The binder covered a broad surface of a bacterial DNA alkylation repair protein, made up of two patches rich in tyrosine and methionine and bordered by lysines and arginines. The first helix of this 83-residue minibinder lay on one patch, and its third and fourth helices met the other. Nothing here was measured: the structures were computed, and every effect on binding was judged from a prediction model's assessment of the interface.

Target sequence: MTLREAMRSLEEMGTEQTKKTHIRHGAREPLFGVRVGDMKKLVKDVKKDQDIALALYATGNSDAMYLAGLTVNPKTVAKEVLREWARGAYWYMIAEYTVAGVAAEGPYALELAREWIESPDEQVATCGWSTYANYVSIAPDEELDMEEIQALLRRIEASIHGERNRVRYTMNGFVIAVGTYVVPLQGIAKGVAEAIGKVHVNVGETACKVPLATDYIDKIVLMDRVGRKRKTCIC

Starting binder sequence: HHHHNPYSFKDEDAHEYFMENPDFNGGEDLERLLEEIVNFYKSEEDNEQTVEIQVDDAIEALWAYLSLEFLAEIQRKLRERLQ

The two are predicted to dock like this:
């Protein structure tokens, strides 16, 4: 499959309804309005050529950028490519799903998460918090830096309500991820969830919900699912 | 062994569903969501995952959006429909 063929297939999958929905959620031109479930049909063919996967992101089309994240090899993609992707991820779906998913499965996950969390650029910072959250969801507890994670939880407790808009969302997601996936820190994450309470995020003209971290973690505990690691965080 | 595995209904498929369907009141809404998930899994012939894994992944994806009552009902109905 060529880049031209991939772009044509994405265009054919696009609908005005999905395009309007994506724009309401913060996407911008260029895009075709492709549902994630529909573009997954192209993954098998695009994966065959990693140069095509990288070229899809470079188009700047948000559907193509999303497909690039589903098809790039997270183990071999270059570190500087991921830095470029984070800087270019102006839609939260690209920053918090596409880039954060790929980075978390690669050899640079913690290096990039640590770097990005400190960024003055809101989108890069959200990518950083999401990358770390994704990493703890897949990595065995034995590989985790428990002291660093606890320090990040205390930082969130102290600062979340004064943070930039989407950083509040992704900090809340980090608390949830630790309380869901990191057995030794579940109690600490629950305590932080209780202390921060409801996290307000301006979602614009959407009906998006911000999960209440205590509710999420309580459901995980009640269903006896704490520490059940995911096989992949790329969505 | 390979790249991203797109064969599970994940957080983002759920996020996209609720972008399009922000209100969820059970009944017809629950049946519509079940059809979406079943069609997702049945559209991929190469999926070698067990029904148990498919159901677990879908429930995890839906965790942020639904009450325990609805999650339990979806879990039961997905097991029945994906067999």
């Amino acid at each position: 499959m060529t880049l031209r063929e991939a772009m044509r297939s994405l265009e054919e999958m696009g609908t005005e309804q999905t395009k309007k929905t994506h724009i309401r959620h913060g996407a911008r031109e260029p895009l075709f309005g492709v549902r994630v479930g529909d573009m997954k049909k192209l993954v098998k063919d695009v994966k065959k050529d990693q140069d095509i996967a990288l070229a899809l992101y470079a188009t700047g089309n948000s559907d193509a950028m999303y497909l690039a994240g589903l098809t790039v090899n997270p183990k071999t993609v270059a570190k500087e490519v991921l830095r470029e992707w984070a800087r270019g991820a102006y839609w939260y779906m690209i920053a918090e799903y596409t880039v954060a998913g790929v980075a978390a499965e690669g050899p640079y996950a913690l290096e990039l998460a640590r770097e990005w969390i400190e960024s003055p650029d809101e989108q890069v910072a959200t990518c950083g918090w999401s990358t770390y959250a994704n990493y703890v969801s897949i990595a065995p507890d034995e590989e985790l830096d428990m002291e660093e994670i606890q320090a990040l939880l205390r930082r969130i407790e102290a600062s979340i309500h004064g943070e930039r808009n989407r950083v509040r969302y992704t900090m809340n997601g980090f608390v949830i991820a630790v309380g869901t996936y990191v057995v030794p820190l579940q109690g600490i994450a629950k305590g932080v969830a209780e202390a921060i309470g409801k996290v307000h995020v301006n979602v614009g003209e959407t009906a998006c919900k911000v999960p209440l971290a205590t509710d999420y973690i309580d459901k995980i505990v009640l269903m006896d699912r704490v520490g059940r690691k995911r096989k992949t965080c790329i969505c | 062994h390979h790249h991203h595995n797109p064969y599970s209904f994940k957080d983002e498929d759920a996020h996209e569903y609720f972008m399009e369907n922000p209100d969820f009141n059970g009944g017809e809404d629950l049946e519509r969501l079940l059809e979406e998930i079943v069609n997702f899994y049945k559209s991929e012939e190469d999926n070698e995952q067990t029904v148990e894994i498919q159901v677990d992944d879908a429930i995890e994806a839906l965790w942020a959006y639904l009450s325990l009552e609805f999650l339990a009902e979806i879990q039961r109905k997905l097991r029945e429909r994906l067999q």

Each variant was built on, and compared with, the working design, meaning the best-ranked sequence up to that point. All substitutions were in the binder.

## Positions 5 and 60

The first variant had glutamate in place of Asn5, a loop residue without a steady partner, and glutamine in place of Glu60, which reached from helix 3 to target Tyr181 and Arg230. It ranked about the same and was not kept. Glu5 formed a salt bridge with target Lys47, and Gln60 hydrogen-bonded to target Tyr181 and Arg225. Salt bridges lost elsewhere, to target Arg230 and Lys44, may have offset the gains.

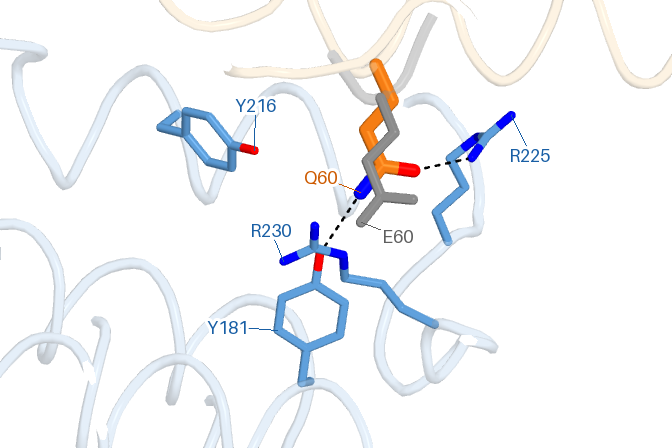
Glutamine (new, orange) in place of Glu60 (old, gray), with target Tyr181, Arg225 and Arg230 in blue. Throughout, dashed lines are the polar contacts of just the one model drawn; the description keeps to bonds found in a majority of the models.

## Positions 56 and 66

Tyrosine was placed at both Asp56, which formed salt bridges from helix 3 to target Arg225 and Arg228, and Leu66, a loop residue whose backbone hydrogen-bonded to target Lys219. The variant came out far behind in the prediction. It could not be placed reliably on the target, possibly because the arginines had lost their counter-charge, although neither substitution was tested alone.

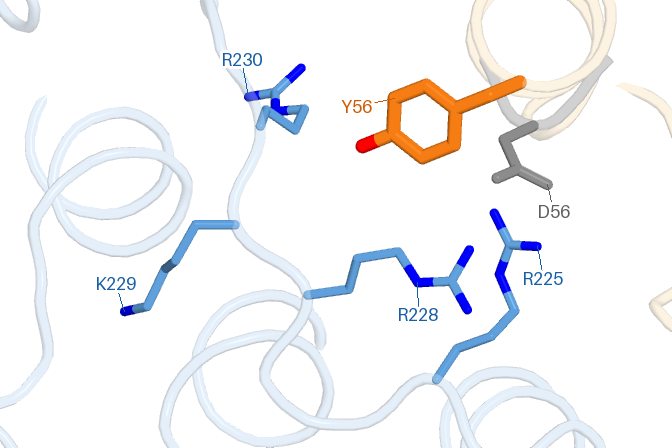
Tyrosine in place of Asp56, overlaid on the earlier pose beside target Arg225 and Arg228.

## Positions 13 and 60

This variant combined asparagine in place of Asp13, the helix 1 partner of target Lys40, with lysine in place of Glu60, which touched target Tyr181 and Arg230. It ranked far worse, and its binding mode was uncertain. Removing two acids and adding a base probably suited this positively charged surface poorly.

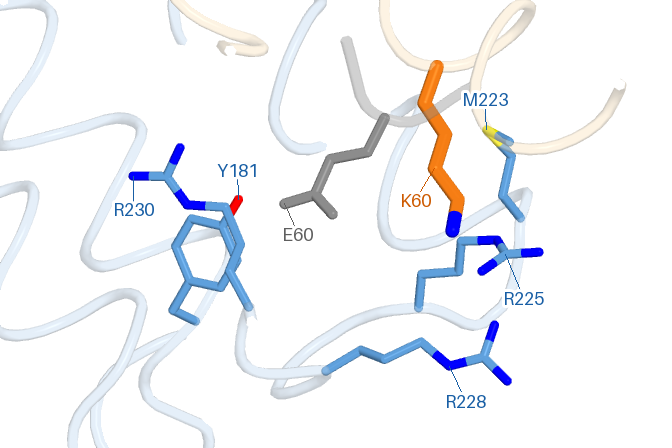
Lysine in place of Glu60, with target Tyr181, Arg225, Arg228 and Arg230.

## Position 75

Threonine in place of Gln75 altered a helix 4 residue that only grazed target Met223 and Arg225. The substitution was predicted to be harmless, but was not retained. Thr75 had no consistent target contact, suggesting that this peripheral position contributed little.

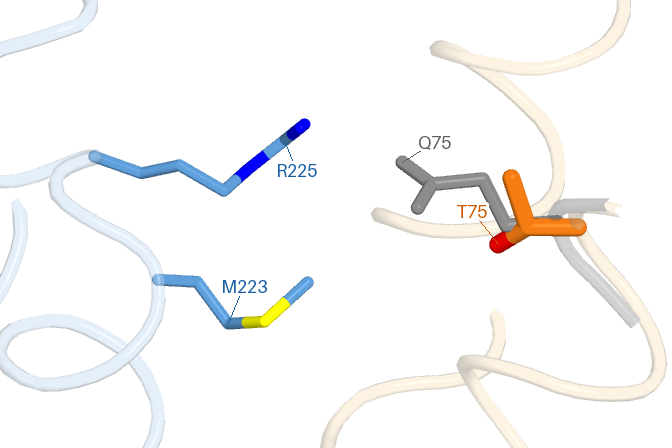
Threonine in place of Gln75, with target Met223 and Arg225.

## Positions 6 and 22

Two loops were changed, with tyrosine in place of Pro6, which rested on target Val43, and leucine in place of Pro22, which touched target Ala207. Predicted binding was far worse, and no dependable arrangement of the complex emerged. Proline restricts the backbone, so one or both may have helped to shape the loops flanking helix 1.

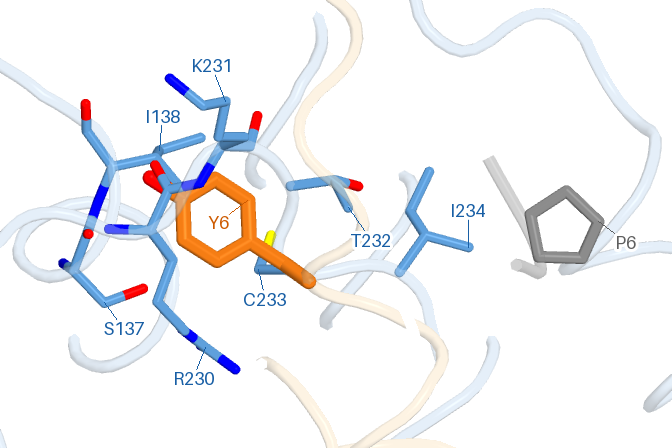
Tyrosine in place of Pro6, overlaid on the earlier pose near target Lys231, Thr232 and Ile234.

## Position 66

Phenylalanine in place of Leu66 enlarged the loop residue whose backbone bonded to target Lys219. This was expected to hurt binding. The hydrogen bond survived, while binder Pro22 lost contact with target Ala207; the local contacts offered no clear explanation.

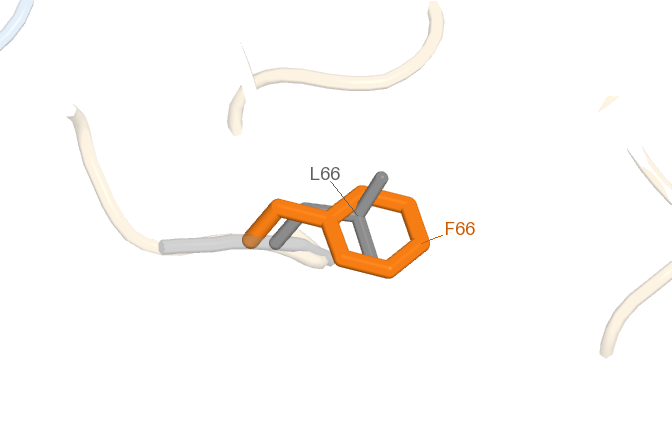
Phenylalanine in place of Leu66, with no target residue near enough to be drawn.

## Position 8

Glutamine in place of Ser8 lengthened a side chain in the loop before helix 1, where serine had only brushed target Lys40. The variant ranked worse, and its position on the target was unresolved. So faint a contact hardly explained this, although the loop's shape may have favored a small residue.

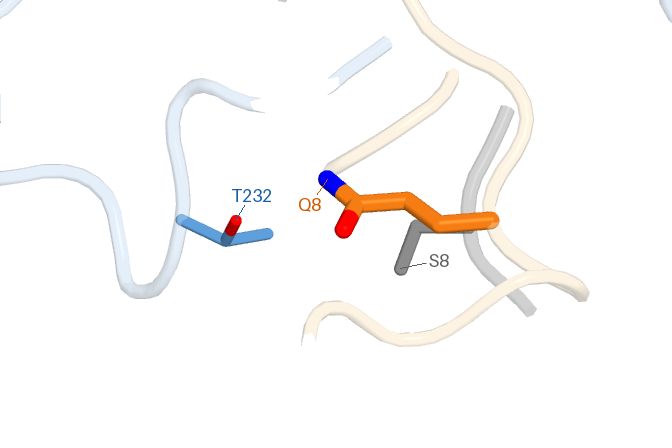
Glutamine in place of Ser8, with target Thr232.

## Position 63

Valine was tried in place of Trp63 in helix 3. The tryptophan had lain against target Tyr216, Lys219, Ile220, Met223 and Arg225, and hydrogen-bonded to the Tyr216 backbone. The variant ranked far better and became the working design.

Val63 gave up that hydrogen bond and the Arg225 contact, but kept the remaining packing and its own backbone bond to Lys219. Binder Leu71 now reached target Met223. A plausible reading is that tryptophan was too bulky for this patch, and that a compact hydrophobic side chain let helices 3 and 4 settle onto it together.

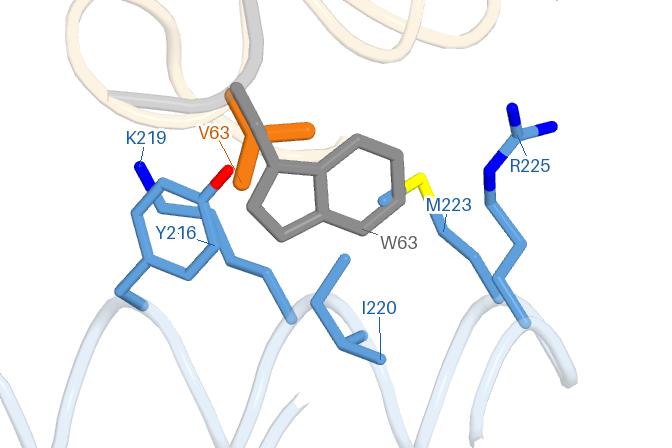
Valine in place of Trp63, with target Tyr216, Lys219, Ile220 and Met223.

## Positions 15 and 59

The next variant carried tryptophan in place of His15 and leucine in place of Ile59. In helix 1, His15 had hydrogen-bonded to target Tyr92 and nestled among Tyr92, Met93 and Tyr97; in helix 3, Ile59 had scarcely reached target Met223 and Arg225. The pair fell far behind in the prediction. The binder sat differently, with neither new residue steadily engaged, perhaps because the larger ring could not fit the histidine's site.

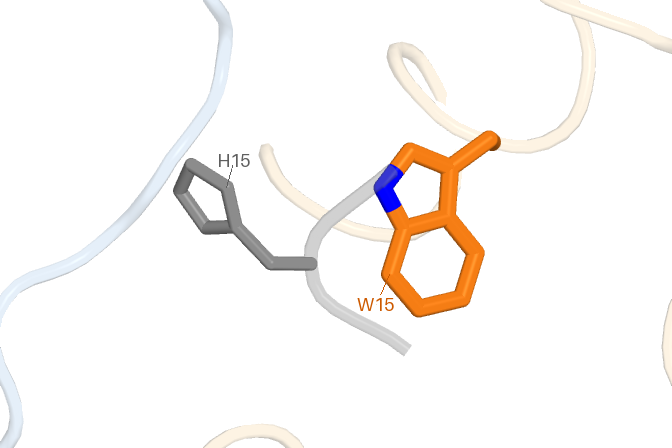
Tryptophan in place of His15, with the old binder overlaid on the new pose and no target residue within drawing range.

## Positions 13 and 63

Glutamate in place of Asp13 lengthened the acid paired with target Lys40, while tryptophan in place of Val63 restored the original residue beside target Tyr216 and Met223. Together they ranked far worse, leaving no trustworthy model of the complex. The reversion presumably surrendered the valine's advantage. Yet the starting design had a defined pose and differed only at position 13, which suggested that the acid's length also mattered.

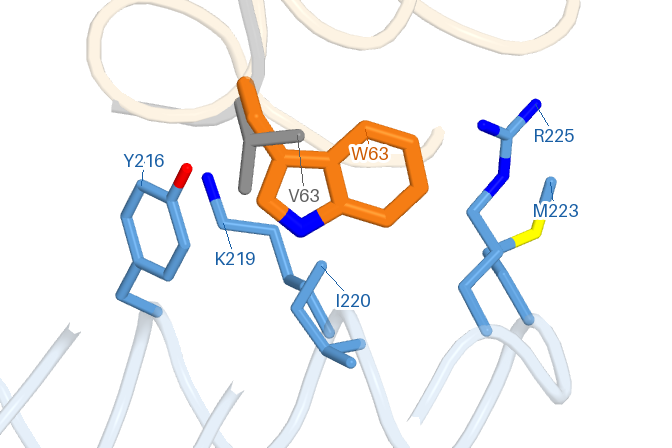
Tryptophan in place of Val63, with target Tyr216, Lys219, Ile220 and Met223.

## Position 15

Valine in place of His15 removed the ring that met target Tyr92, Met93 and Tyr97. The substitution was predicted to be very harmful. The binder again adopted another pose, and Val15 found no lasting partner. Since both a larger and a smaller residue had disengaged, the site probably depended on histidine's shape and its hydrogen bond to Tyr92.

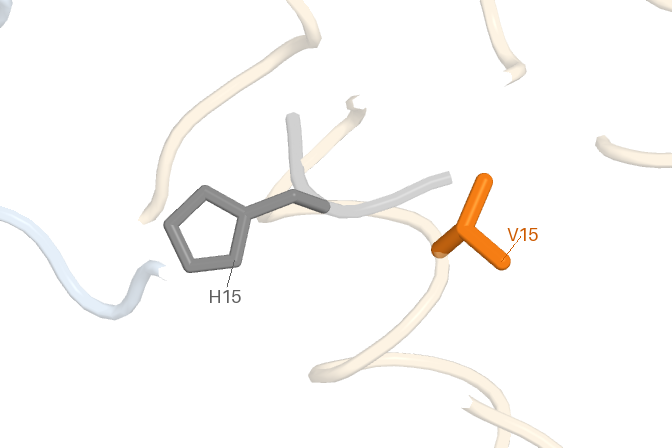
Valine in place of His15, with the old binder overlaid on the new pose and no target residue close enough to show.

## Positions 12 and 66

Histidine in place of Glu12, which lay in helix 1 against target Tyr66, Tyr97 and Cys235, accompanied aspartate in place of binder Leu66, the backbone partner of target Lys219. The variant ranked far worse. In a shifted pose, His12 touched target Val36 instead of Tyr66, while Asp66 kept the backbone bond. Binder Glu16, Met19 and Val63 lost their contacts with target His22, Met93 and Met223, respectively. Both patches seemed to have loosened, though either substitution could have been responsible.

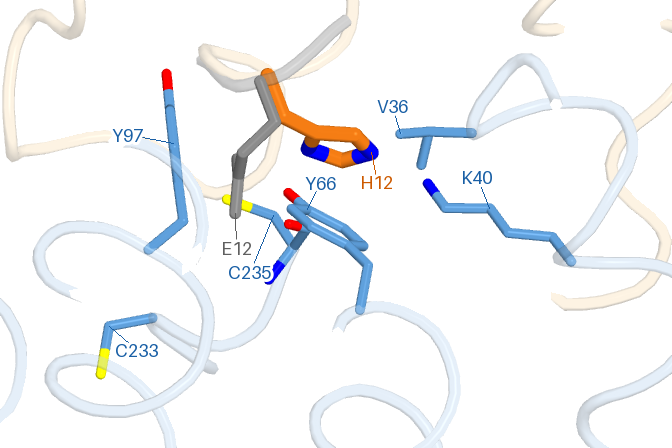
Histidine in place of Glu12, with target Val36, Tyr66, Tyr97 and Cys235.

## Position 36

Glutamine in place of Glu36 neutralized the helix 2 residue that formed a salt bridge with target Arg35. The variant was predicted to bind far worse and could not be positioned with confidence. Because the two side chains are nearly equal in size, the missing charge was the likely cause.

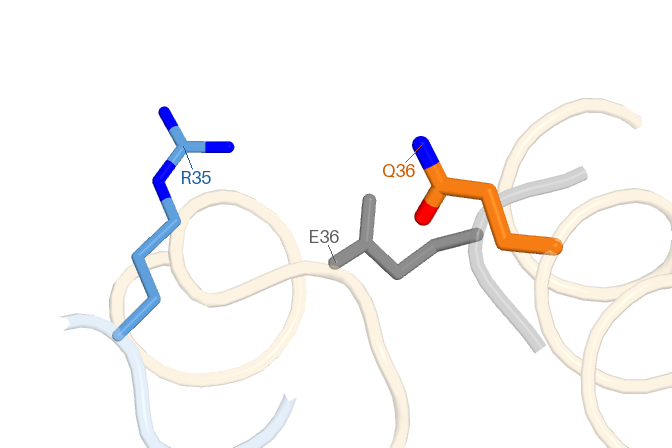
Glutamine in place of Glu36, with target Arg35.

## Positions 40 and 63

This variant had glutamine in place of Phe40, which leaned from helix 2 onto target Lys40, and isoleucine in place of Val63, on the patch around target Tyr216. The ranking hardly moved, so the working design stood. Gln40 made only glancing contact, Ile63 kept the valine's partners except target Ile220, and binder Glu44 gained a salt bridge to target Lys44. Unless opposing effects cancelled, position 63 tolerated a slightly larger branched residue and position 40 needed no ring.

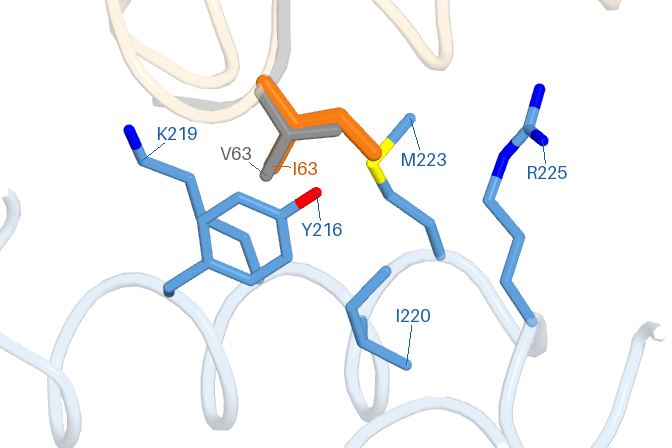
Isoleucine in place of Val63, with target Tyr216, Lys219, Ile220 and Met223.

## Positions 4 and 66

Arginine in place of His4, a loop residue hydrogen-bonded to target Lys47, was paired with isoleucine in place of Leu66, beside target Lys219. The variant came out about level in the prediction and was set aside. Arg4 bonded to the backbone of target Leu70 and lay against Leu70 and Ile234, while Ile66 preserved the backbone bond to Lys219. Losing the salt bridge from binder Glu20 to target Arg35, and the contact of Val63 with target Met223, may have balanced the additions.

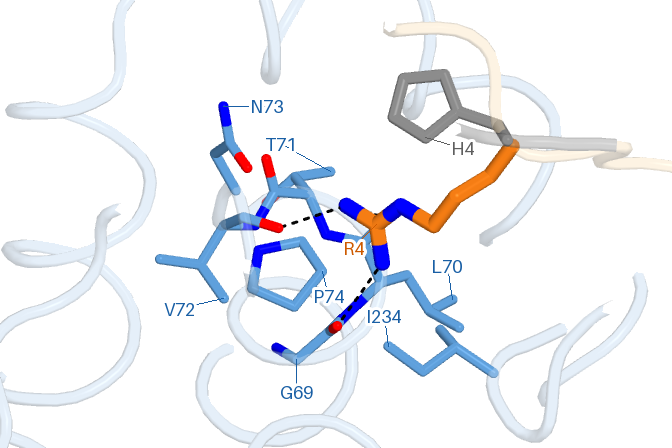
Arginine in place of His4, with target Leu70 and Ile234.

## Positions 11 and 12

Helix 1 received arginine in place of Asp11, which had formed a salt bridge with target Arg230, and glutamine in place of Glu12, which had touched target Tyr66, Tyr97 and Cys235. The variant ranked better, and both substitutions entered the working design.

Gln12 kept those partners and added target Val36 and Met93, although binder His15 lost its own contact with Met93. A neutral amide of glutamate's shape may have suited these largely nonpolar surroundings better than a charge. Arg11 lay against Arg230 despite their like charges, so it may have been tolerated rather than helpful; the two effects were not separated.

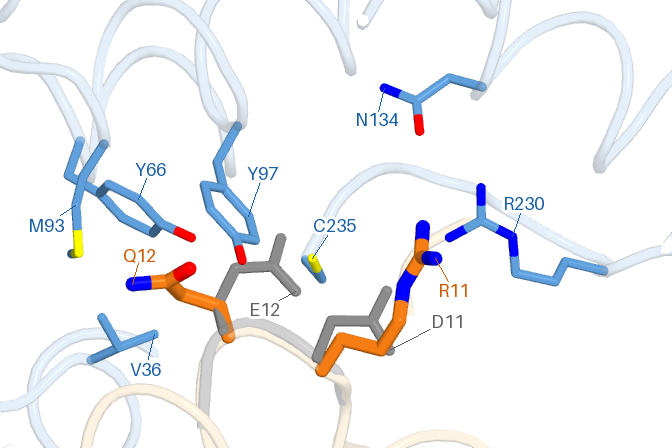
Glutamine in place of Glu12 and arginine in place of Asp11, with target Val36, Tyr66, Met93, Tyr97 and Arg230.

## Position 4

Tyrosine was put in place of His4, which by then only skimmed target Lys47, Lys231 and Thr232. Predicted binding was essentially unchanged, and the substitution was not adopted. Tyr4 settled against target Val43, Leu70 and Ile234, but hydrogen bonds from binder Ser8 to target Lys40 and from binder Glu16 to target His22 disappeared, possibly an even trade.

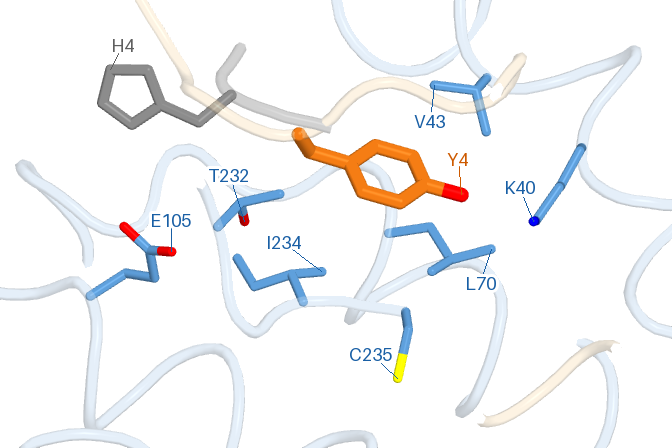
Tyrosine in place of His4, with target Val43, Leu70 and Ile234.

## The resulting design

The best design overall carried arginine in place of Asp11, glutamine in place of Glu12 and valine in place of Trp63. It ranked far better than the start, with a confidently predicted interface.

Final binder sequence: HHHHNPYSFKRQDAHEYFMENPDFNGGEDLERLLEEIVNFYKSEEDNEQTVEIQVDDAIEALVAYLSLEFLAEIQRKLRERLQ

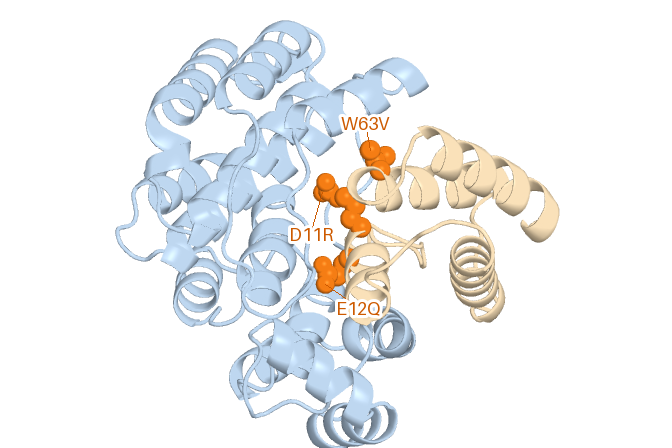
The final complex, with the target pale blue, the binder pale orange and the side chains that differ from the start as orange spheres.

On the patch around target Tyr216, Ile220 and Met223, the predictions favored a compact, branched hydrophobic residue at binder position 63, supported by Leu68 and Leu71. On the other patch they favored His15 against target Tyr92 and, in combination with Arg11, a neutral Gln12 among target Val36, Tyr66, Met93 and Tyr97. Along the basic border they favored acids, most clearly Glu36 opposite target Arg35, and probably Asp13 opposite target Lys40 and Asp56 opposite target Arg225 and Arg228.

The predictions argued against tryptophan at binder position 63, phenylalanine at 66, glutamine at 8, replacing His15, neutralizing Glu36, and exchanging Pro6 and Pro22 together. Variants that added contacts through positions 4 and 5 brought no net gain in predicted binding.